The starting design is a helical minibinder of 64 residues, modelled against the damage-inducible protein DinB from Bacteroidota.

Target: MNLKTLIIHTVQYNHWVINKYIDWLSTKSDEQLNQEVISSFPTILKTLHHIWQTQEYWWSYISENNDFDFAATSAITDKEEIFNAIRNNSQKLMNYVESLSEEGLTKNVKIESQWFQCDFSKYEYIQHIVLHGTYHRGQIVTMGRNIGITDAPMTDYNFWNIYKDAEVANTN

Starting binder: GRFLLTREEMVELAREMLEEMREEAAESGSSDSLLDFLSYFTEDTLPDMAPDIIFMFAMMNPNR

Co-folded model of the target and the binder:
């Protein structure tokens, strides 16, 4: 049970933090979201798009559907579509993990190519999604500061973890 | 898994993959959105993005 609980908390946090970022970024102008800043991607919106696209392609492995479409996902440029897409992906990832047994979480997914091979349990790919998103969200905060946006949300994992428990206490 | 390549070799591989994707998109008459997306990856960003590019390219080409 400890592995499933850990991964459930991880994807619940991921959905929560994504919603916090979308709520925050929805208050910014199109000019701010598309302003060029030196980083891995040239704008805040493109960085958020990358987080979503990465979640979708690892999701295709985790779900074993092999339906990731690089061209179709790359063609989406509208901010409201991006906001909805990443929110929906994180919700379906959370729902999927909640439905899995511990055995399902430890099932291996094999990826082979002429350049590398991966043969990891599903929970490793799920952890990658969350850690990768966290990395790029840090870039978004820094990009924001470089263009005068200084009101990023408080998204510390233990901050969420404290409030998660307070929600349970409040409903009793 | 393991990467069998050095950091510099991974960056070079990612550069080659991007060049191939750009050439294929241009030759096939792919949408302006895809070509614009591929233009985001520059020499300054490749070291940070090399693993993502390699995984995405391998995902697009599962038989290679």
């Amino acid at each position: 049970m400890n592995l499933k609980t850990l991964i459930i908390h991880t994807v619940q946090y991921n959905h929560w933090v994504i919603n916090k970022y979308i709520d925050w970024l929805s208050t910014k102008s199109d000019e701010q979201l598309n302003q060029e800043v030196i980083s891995s991607f040239p704008t805040i919106l493109k960085t958020l798009h990358h987080i979503w696209q990465t979640q979708e392609y690892w999701w295709s492995y985790i779900s074993e559907n092999n339906d990731f479409d690089f061209a179709a996902t790359s063609a989406i440029t509208d901010k409201e579509e991006i906001f909805n897409a990443i929110r929906n992906n994180s919700q379906k990832l959370m729902n999927y993990v909640e439905s899995l047994s511990e055995e399902g979480l430890t099932k291996n997914v094999k990826i082979e190519s002429q350049w590398f091979q991966c043969d990891f349990s599903k929970y490793e790919y799920i952890q990658h999604i969350v850690l990768h998103g966290t990395y790029h969200r840090g870039q978004i905060v820094t990009m924001g500061r470089n263009i005068g946006i200084t009101d990023a949300p408080m998204t510390d994992y233990n901050f969420w973890n404290i409030y998660k428990d307070a929600e349970v206490a409040n409903t009793n | 898994g393991r990467f069998l390549l050095t950091r510099e070799e991974m960056v070079e591989l990612a550069r080659e993959m991007l060049e191939e994707m750009r050439e294929e998109a241009a030759e096939s008459g792919s949408s302006d959105s895809l070509l614009d997306f591929l233009s985001y990856f520059t020499e300054d960003t490749l070291p940070d993005m090399a693993p993502d590019i390699i995984f995405m390219f391998a995902m697009m080409n599962p038989n290679r």

The binder's third helix makes most of the contacts. Its D52 hydrogen-bonds to target H50 and H132, while its methionines and phenylalanines lie against an aromatic surface that includes target Y57, F68, F70, W115 and F116. The second helix spans target P42 to A75, and the first reaches target F70 and W115.

All structures and outcomes here are computer predictions, not measurements. Each variant is built on the incumbent, the best design so far, and compared with it. Substitutions are always in the binder.

The first variant pairs M21->F with L34->F. M21, in the first helix, rests on target F70, and L34, in the second, on target A71. The pair ranks lower, and the starting design remains the incumbent. No reliable bound arrangement emerges, so there are no new contacts to read. Two rigid rings may be hard to accommodate here, but neither can be blamed individually.

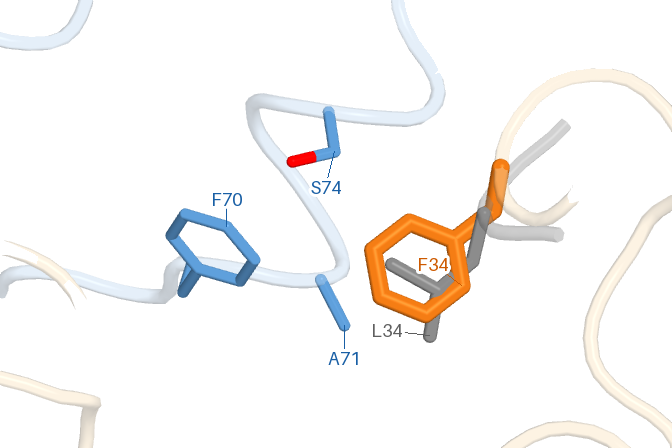
L34->F near target F70, A71 and S74, with the old side chain in gray, the new in orange and target residues in blue. In every panel, a dashed line is a polar contact in that particular model; the text goes by what most predictions agree on, which may be fewer bonds.

S33->A removes a hydroxyl from a second-helix residue that touches target A75. It is predicted to be neutral and is not kept. Alanine makes the same contact, which suggests that the hydroxyl contributes little in this pose.

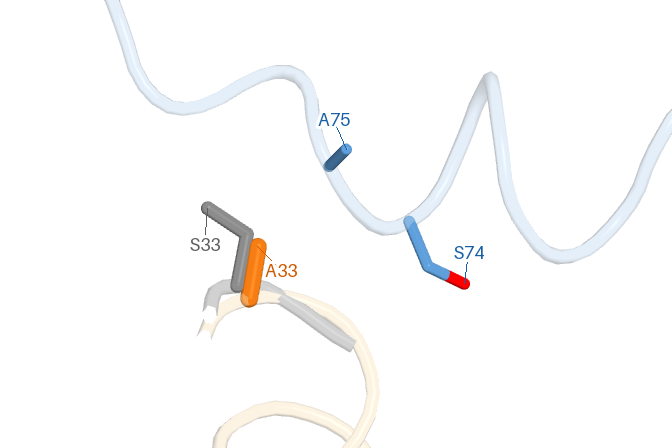
S33->A beside target S74 and A75.

M56->F puts a ring in the third helix, where methionine lies against target Q53, Y57 and F70. The ranking is essentially unchanged, so the incumbent stays. Phenylalanine keeps those partners and adds target H50, while a backbone hydrogen bond from binder R64 to target Q114 disappears. Gain and loss may cancel.

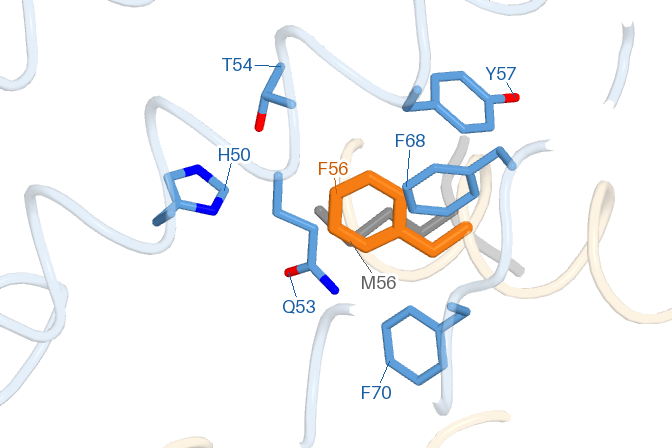
M56->F among target H50, Q53, Y57 and F70.

A58->M lengthens a small third-helix side chain facing target W115 and F116. This is computed to be neutral and is set aside. Methionine meets the same rings, and binder F37 and M59 trade some partners. The extra length apparently finds nothing new to grip.

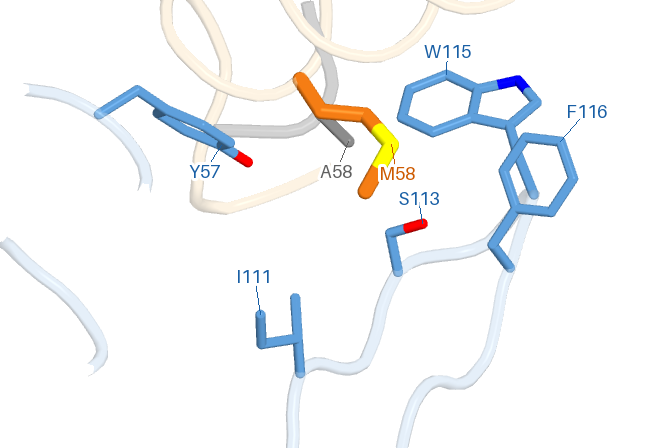
A58->M near target W115 and F116.

M49->A shortens a third-helix residue that reaches target S40, F41, H50 and H136. The substitution is predicted to be beneficial, and the variant becomes the incumbent. Alanine touches only target S40, and the whole binder shifts: its F37 leaves target H49 and S74 for F41, P42 and K46. The methionine was probably obstructing a better fit, so a residue with many contacts is not necessarily helping. Several binder residues have different partners from here on.

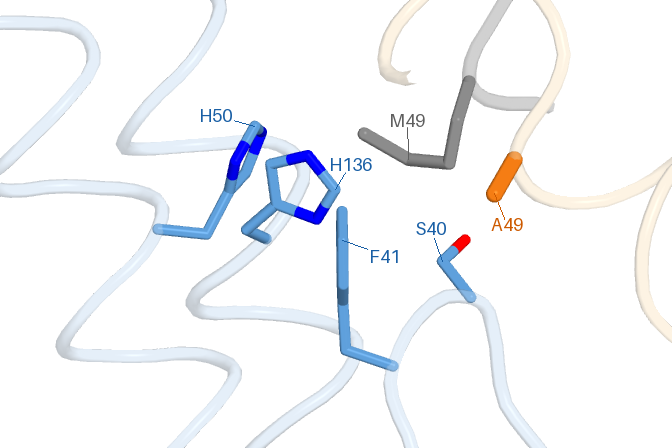
M49->A near target S40, F41, H50 and H136.

The next variant combines S33->A with F41->Y. S33 now only grazes target T77, while binder F41, in the loop after the second helix, sits against the target's own F41. The combination is computed to be unfavorable and is dropped. It has no dependable pose. S33->A was neutral earlier, casting suspicion on the tyrosine hydroxyl at a nonpolar contact, though that earlier test used a different pose.

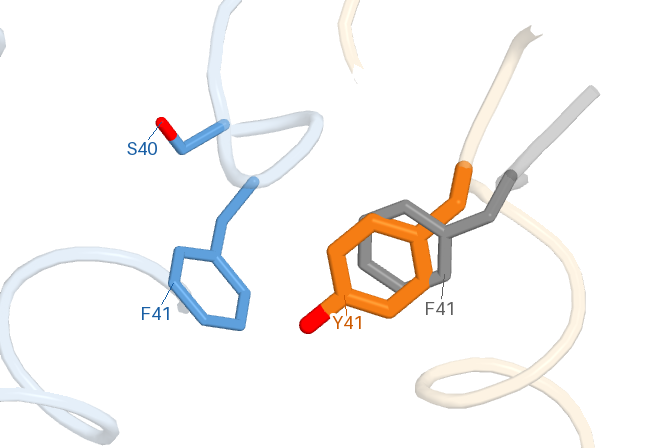
F41->Y beside target S40 and F41.

F57->W and M59->F enlarge two third-helix residues. F57 lies on target W115, and M59 nestles among target Q53, T54, Y57, F68 and F70. This variant ranks far lower and is discarded. Again the binder's placement is uncertain. A flexible methionine can follow an enclosed surface that a rigid ring may not fit, although the tryptophan could equally be responsible.

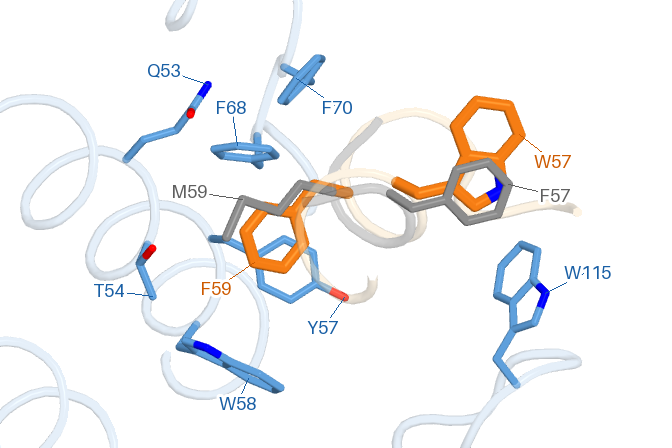
M59->F and F57->W with target Q53, T54, Y57, F68, F70 and W115.

F37->L and F55->M each exchange a ring for a more flexible hydrophobic chain. F37, in the second helix, contacts target F41, P42 and K46, and F55, in the third, contacts target W58 and F116. The pair ranks higher, and both are carried forward. Leucine retains target F41 and P42, and methionine lies against target Y57 and W58. Binder D52 loses its hydrogen bond to target H132, and binder M56 leaves target H50, so the contacts do not explain the gain. Slimmer side chains may simply seat more easily.

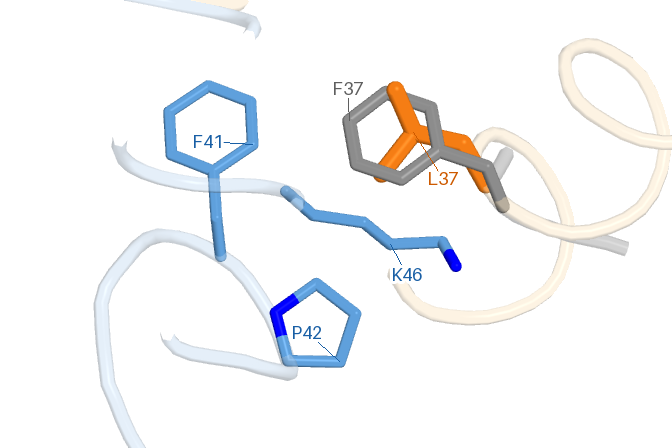
F37->L beside target F41, P42 and K46.

S33->D comes with M60->H. In this incumbent, S33 hydrogen-bonds to the backbone of target S74, and M60, in the third helix, covers target F70. Together they are predicted to be strongly deleterious, and neither is kept. Aspartate bonds to target T77 instead, and histidine still touches target F70, but binder S31, L34 and M59 lose contact with target A75, S74 and T54, respectively. The added polarity may loosen this side of the interface.

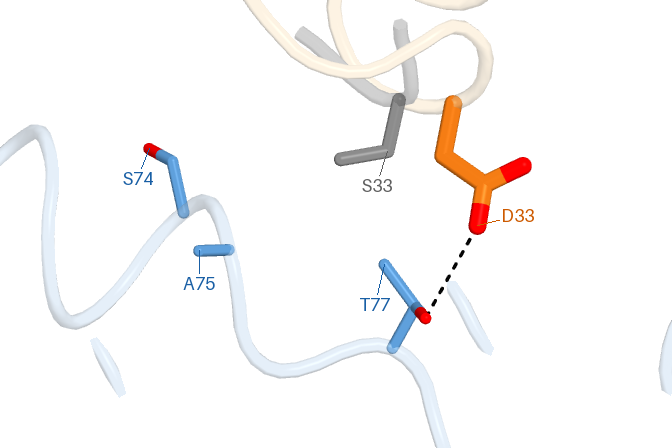
S33->D near target S74, A75 and T77.

L34->H and F57->T make two hydrophobic positions polar. L34 now lies on target F70 and S74, and F57 on target W115. The result is computed to be highly unfavorable, leaving the incumbent in place. Histidine keeps only target F70, and threonine still touches target W115. Hydrogen bonds even form from binder D52 to target H132 and from the backbone of binder N63 to target Y61. They presumably cannot repay the loss of nonpolar cover over the target's rings.

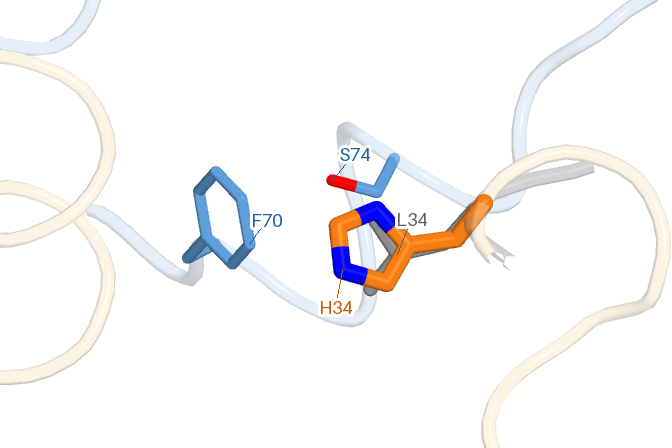
L34->H beside target F70 and S74.

Y40->D replaces a second-helix tyrosine that lies on target F41 and P42 and hydrogen-bonds to the backbone of target S39. It ranks lower and is not adopted. The aspartate keeps target P42 and forms a salt bridge with target K46, as does binder D36. However, it gives up target S39 and F41 and sits near the like-charged target E36. Surface salt bridges compete with water, and these seem a poor exchange for the tyrosine.

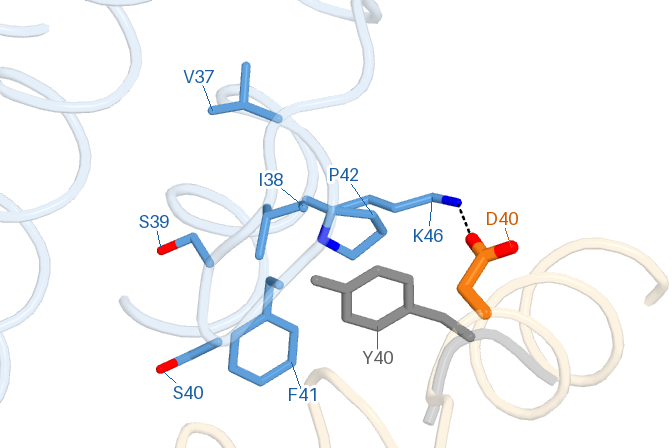
Y40->D near target S39, F41, P42 and K46.

S33->A is next paired with M60->F, altering the serine bonded to the backbone of target S74 and the methionine on target F70. The prediction is deleterious, so both are left behind. Alanine merely brushes target S74 and T77, and phenylalanine gains no partner beyond target F70. The serine may matter more now that it has a hydrogen bond, or the ring may fit less well than methionine.

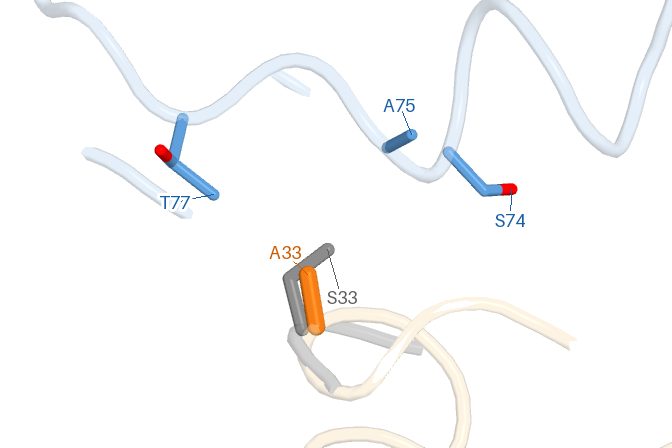
S33->A near target S74, A75 and T77.

A58->G and P62->K alter the end of the third helix and the loop beyond. A58 touches target F116, while P62 has no persistent partner. The pair is computed to be favorable and gives a new incumbent. Glycine scarcely meets target Y57, but lysine lies along target Y57, Y61 and F68 and hydrogen-bonds to target N66. Binder D52 also recovers target H132, and binder M56 gains target F70. Lysine's hydrocarbon stem suits aromatic faces and its tip suits a polar rim. That is a plausible source of the gain, though glycine's share is not separated out.

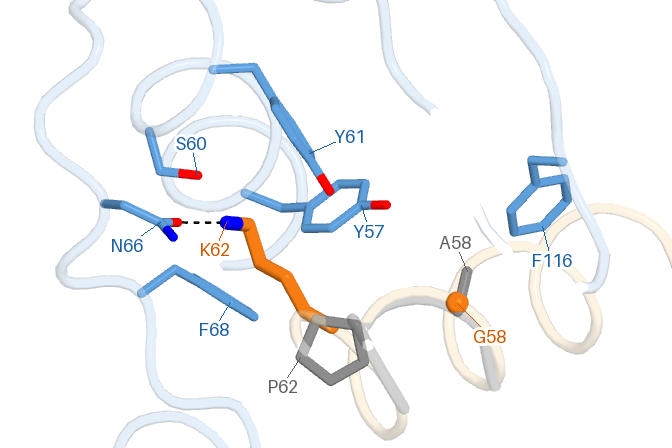
P62->K and A58->G near target Y57, Y61, N66, F68 and F116.

F57->Y adds a hydroxyl to the binder ring resting on target W115. The effect is predicted to be neutral, and phenylalanine stays. Tyrosine makes the same contact, suggesting that the ring does the work and the hydroxyl is merely tolerated.

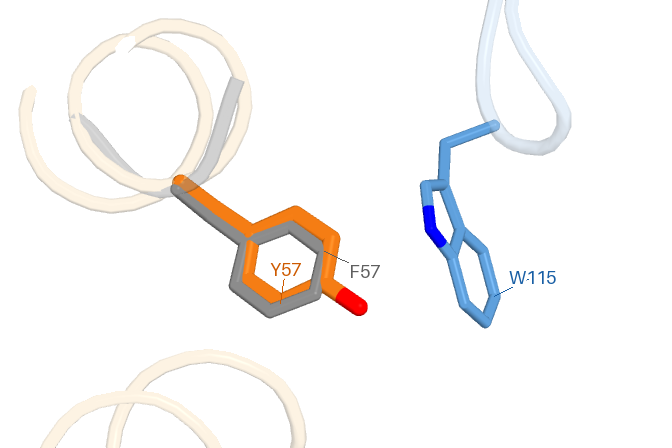
F57->Y against target W115.

Y40->D returns on the newer incumbent, where the tyrosine still meets target F41, P42 and the backbone of S39. It is again computed to be unfavorable and is dropped. Binder D40 and D36 both form salt bridges with target K46, while binder L37 loses target F41 and binder S33 loses its bond to target S74. The common thread in both attempts is the loss of tyrosine's packing and hydrogen bond, making that the likelier cause.

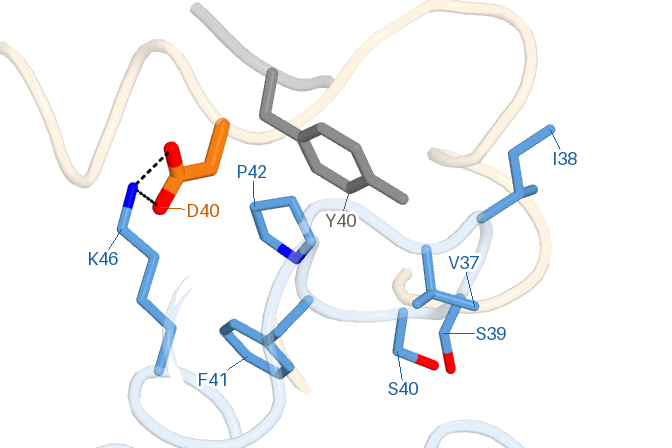
Y40->D alongside target S39, F41, P42 and K46.

A49->Q places a longer, polar side chain where alanine touches target S40. The variant ranks much lower, so alanine remains. Glutamine hydrogen-bonds to the backbone of target S39 and S40, but binder D48 loses its backbone bond to target S40, and binder D52 comes away from target H50. With methionine also inferior to alanine, the likely lesson is that this position must be small for its neighbours to reach the target.

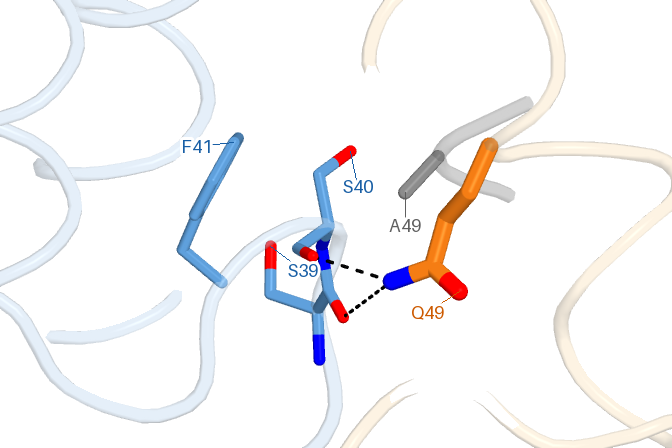
A49->Q beside target S39, S40 and F41.

F57->V and M59->A shrink the residue on target W115 and the one among target Q53, T54, Y57, F68 and F70. The pair is predicted to be deleterious and is not retained. Valine still touches target W115, but alanine no longer reaches target Q53 or T54. Binder M56 picks up target H50, and binder N63 bonds to the backbone of target F68. Even so, one or both sites are probably left underfilled.

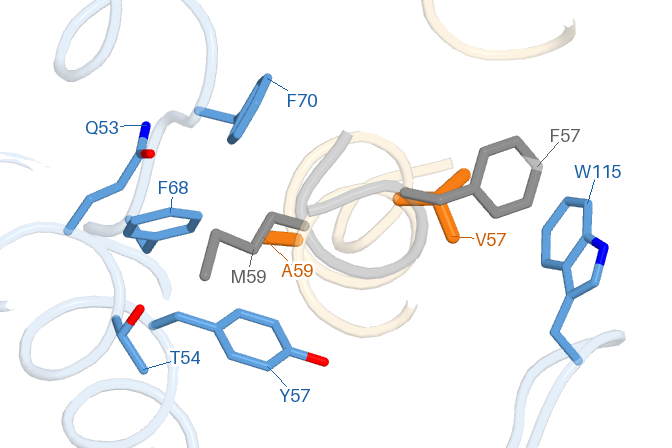
M59->A and F57->V with target Q53, T54, Y57, F68, F70 and W115.

L34->I is combined with K62->L. L34 lies on target F70 and S74, while K62 spans target Y57, Y61 and F68 and bonds to target N66. The variant ranks far lower, and the incumbent holds. Isoleucine keeps only target S74, leucine keeps only target F68, and binder S31 loses target A75. Hydrophobicity alone seems insufficient: isoleucine branches differently, and leucine lacks lysine's reach and polar tip.

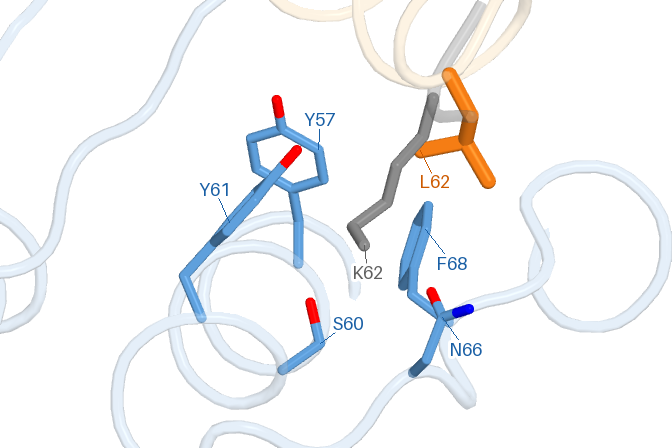
K62->L near target Y57, Y61, N66 and F68.

The best design overall carries F37->L, M49->A, F55->M, A58->G and P62->K. It ranks far higher than the start, and its interface is predicted with confidence.

Final binder: GRFLLTREEMVELAREMLEEMREEAAESGSSDSLLDLLSYFTEDTLPDAAPDIIMMFGMMNKNR

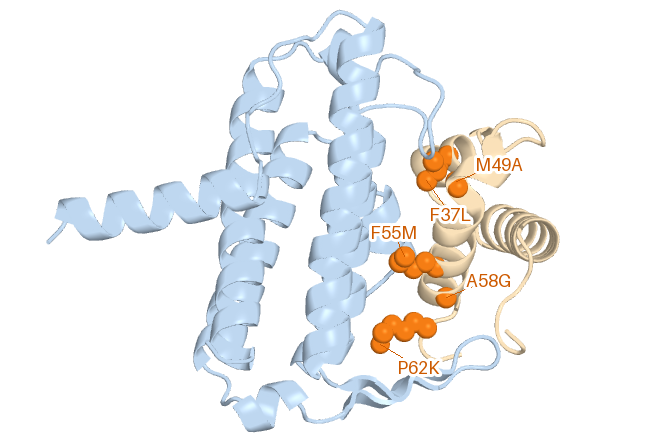
The final complex, with the target in pale blue, the binder in pale orange and side chains that differ from the start as orange spheres.

Against this target, the predictions favor well-fitted hydrophobic cover for its aromatic residues, around a polar anchor. That anchor is binder D52, never substituted, which hydrogen-bonds to target H50, H132 and H136 in the final model. The clearest preferences are for a small residue at binder position 49 and for tyrosine over aspartate at 40, facing target S39, F41 and P42. Phenylalanine or tyrosine serves at 57, against target W115.

Evidence from paired substitutions is less specific. It supports leucine at binder positions 34 and 37, phenylalanine at 41, flexible methionines at 55, 59 and 60, and serine at 33 by the backbone of target S74. It also supports glycine at 58 together with lysine at 62, which reaches across target Y57, Y61 and F68 to N66.

The predictions argue against bulk at binder position 49, extra rings where a flexible chain already fits, and polar replacements over target F70 and W115. They also discourage adding a hydrogen bond or salt bridge at the cost of the packing around it.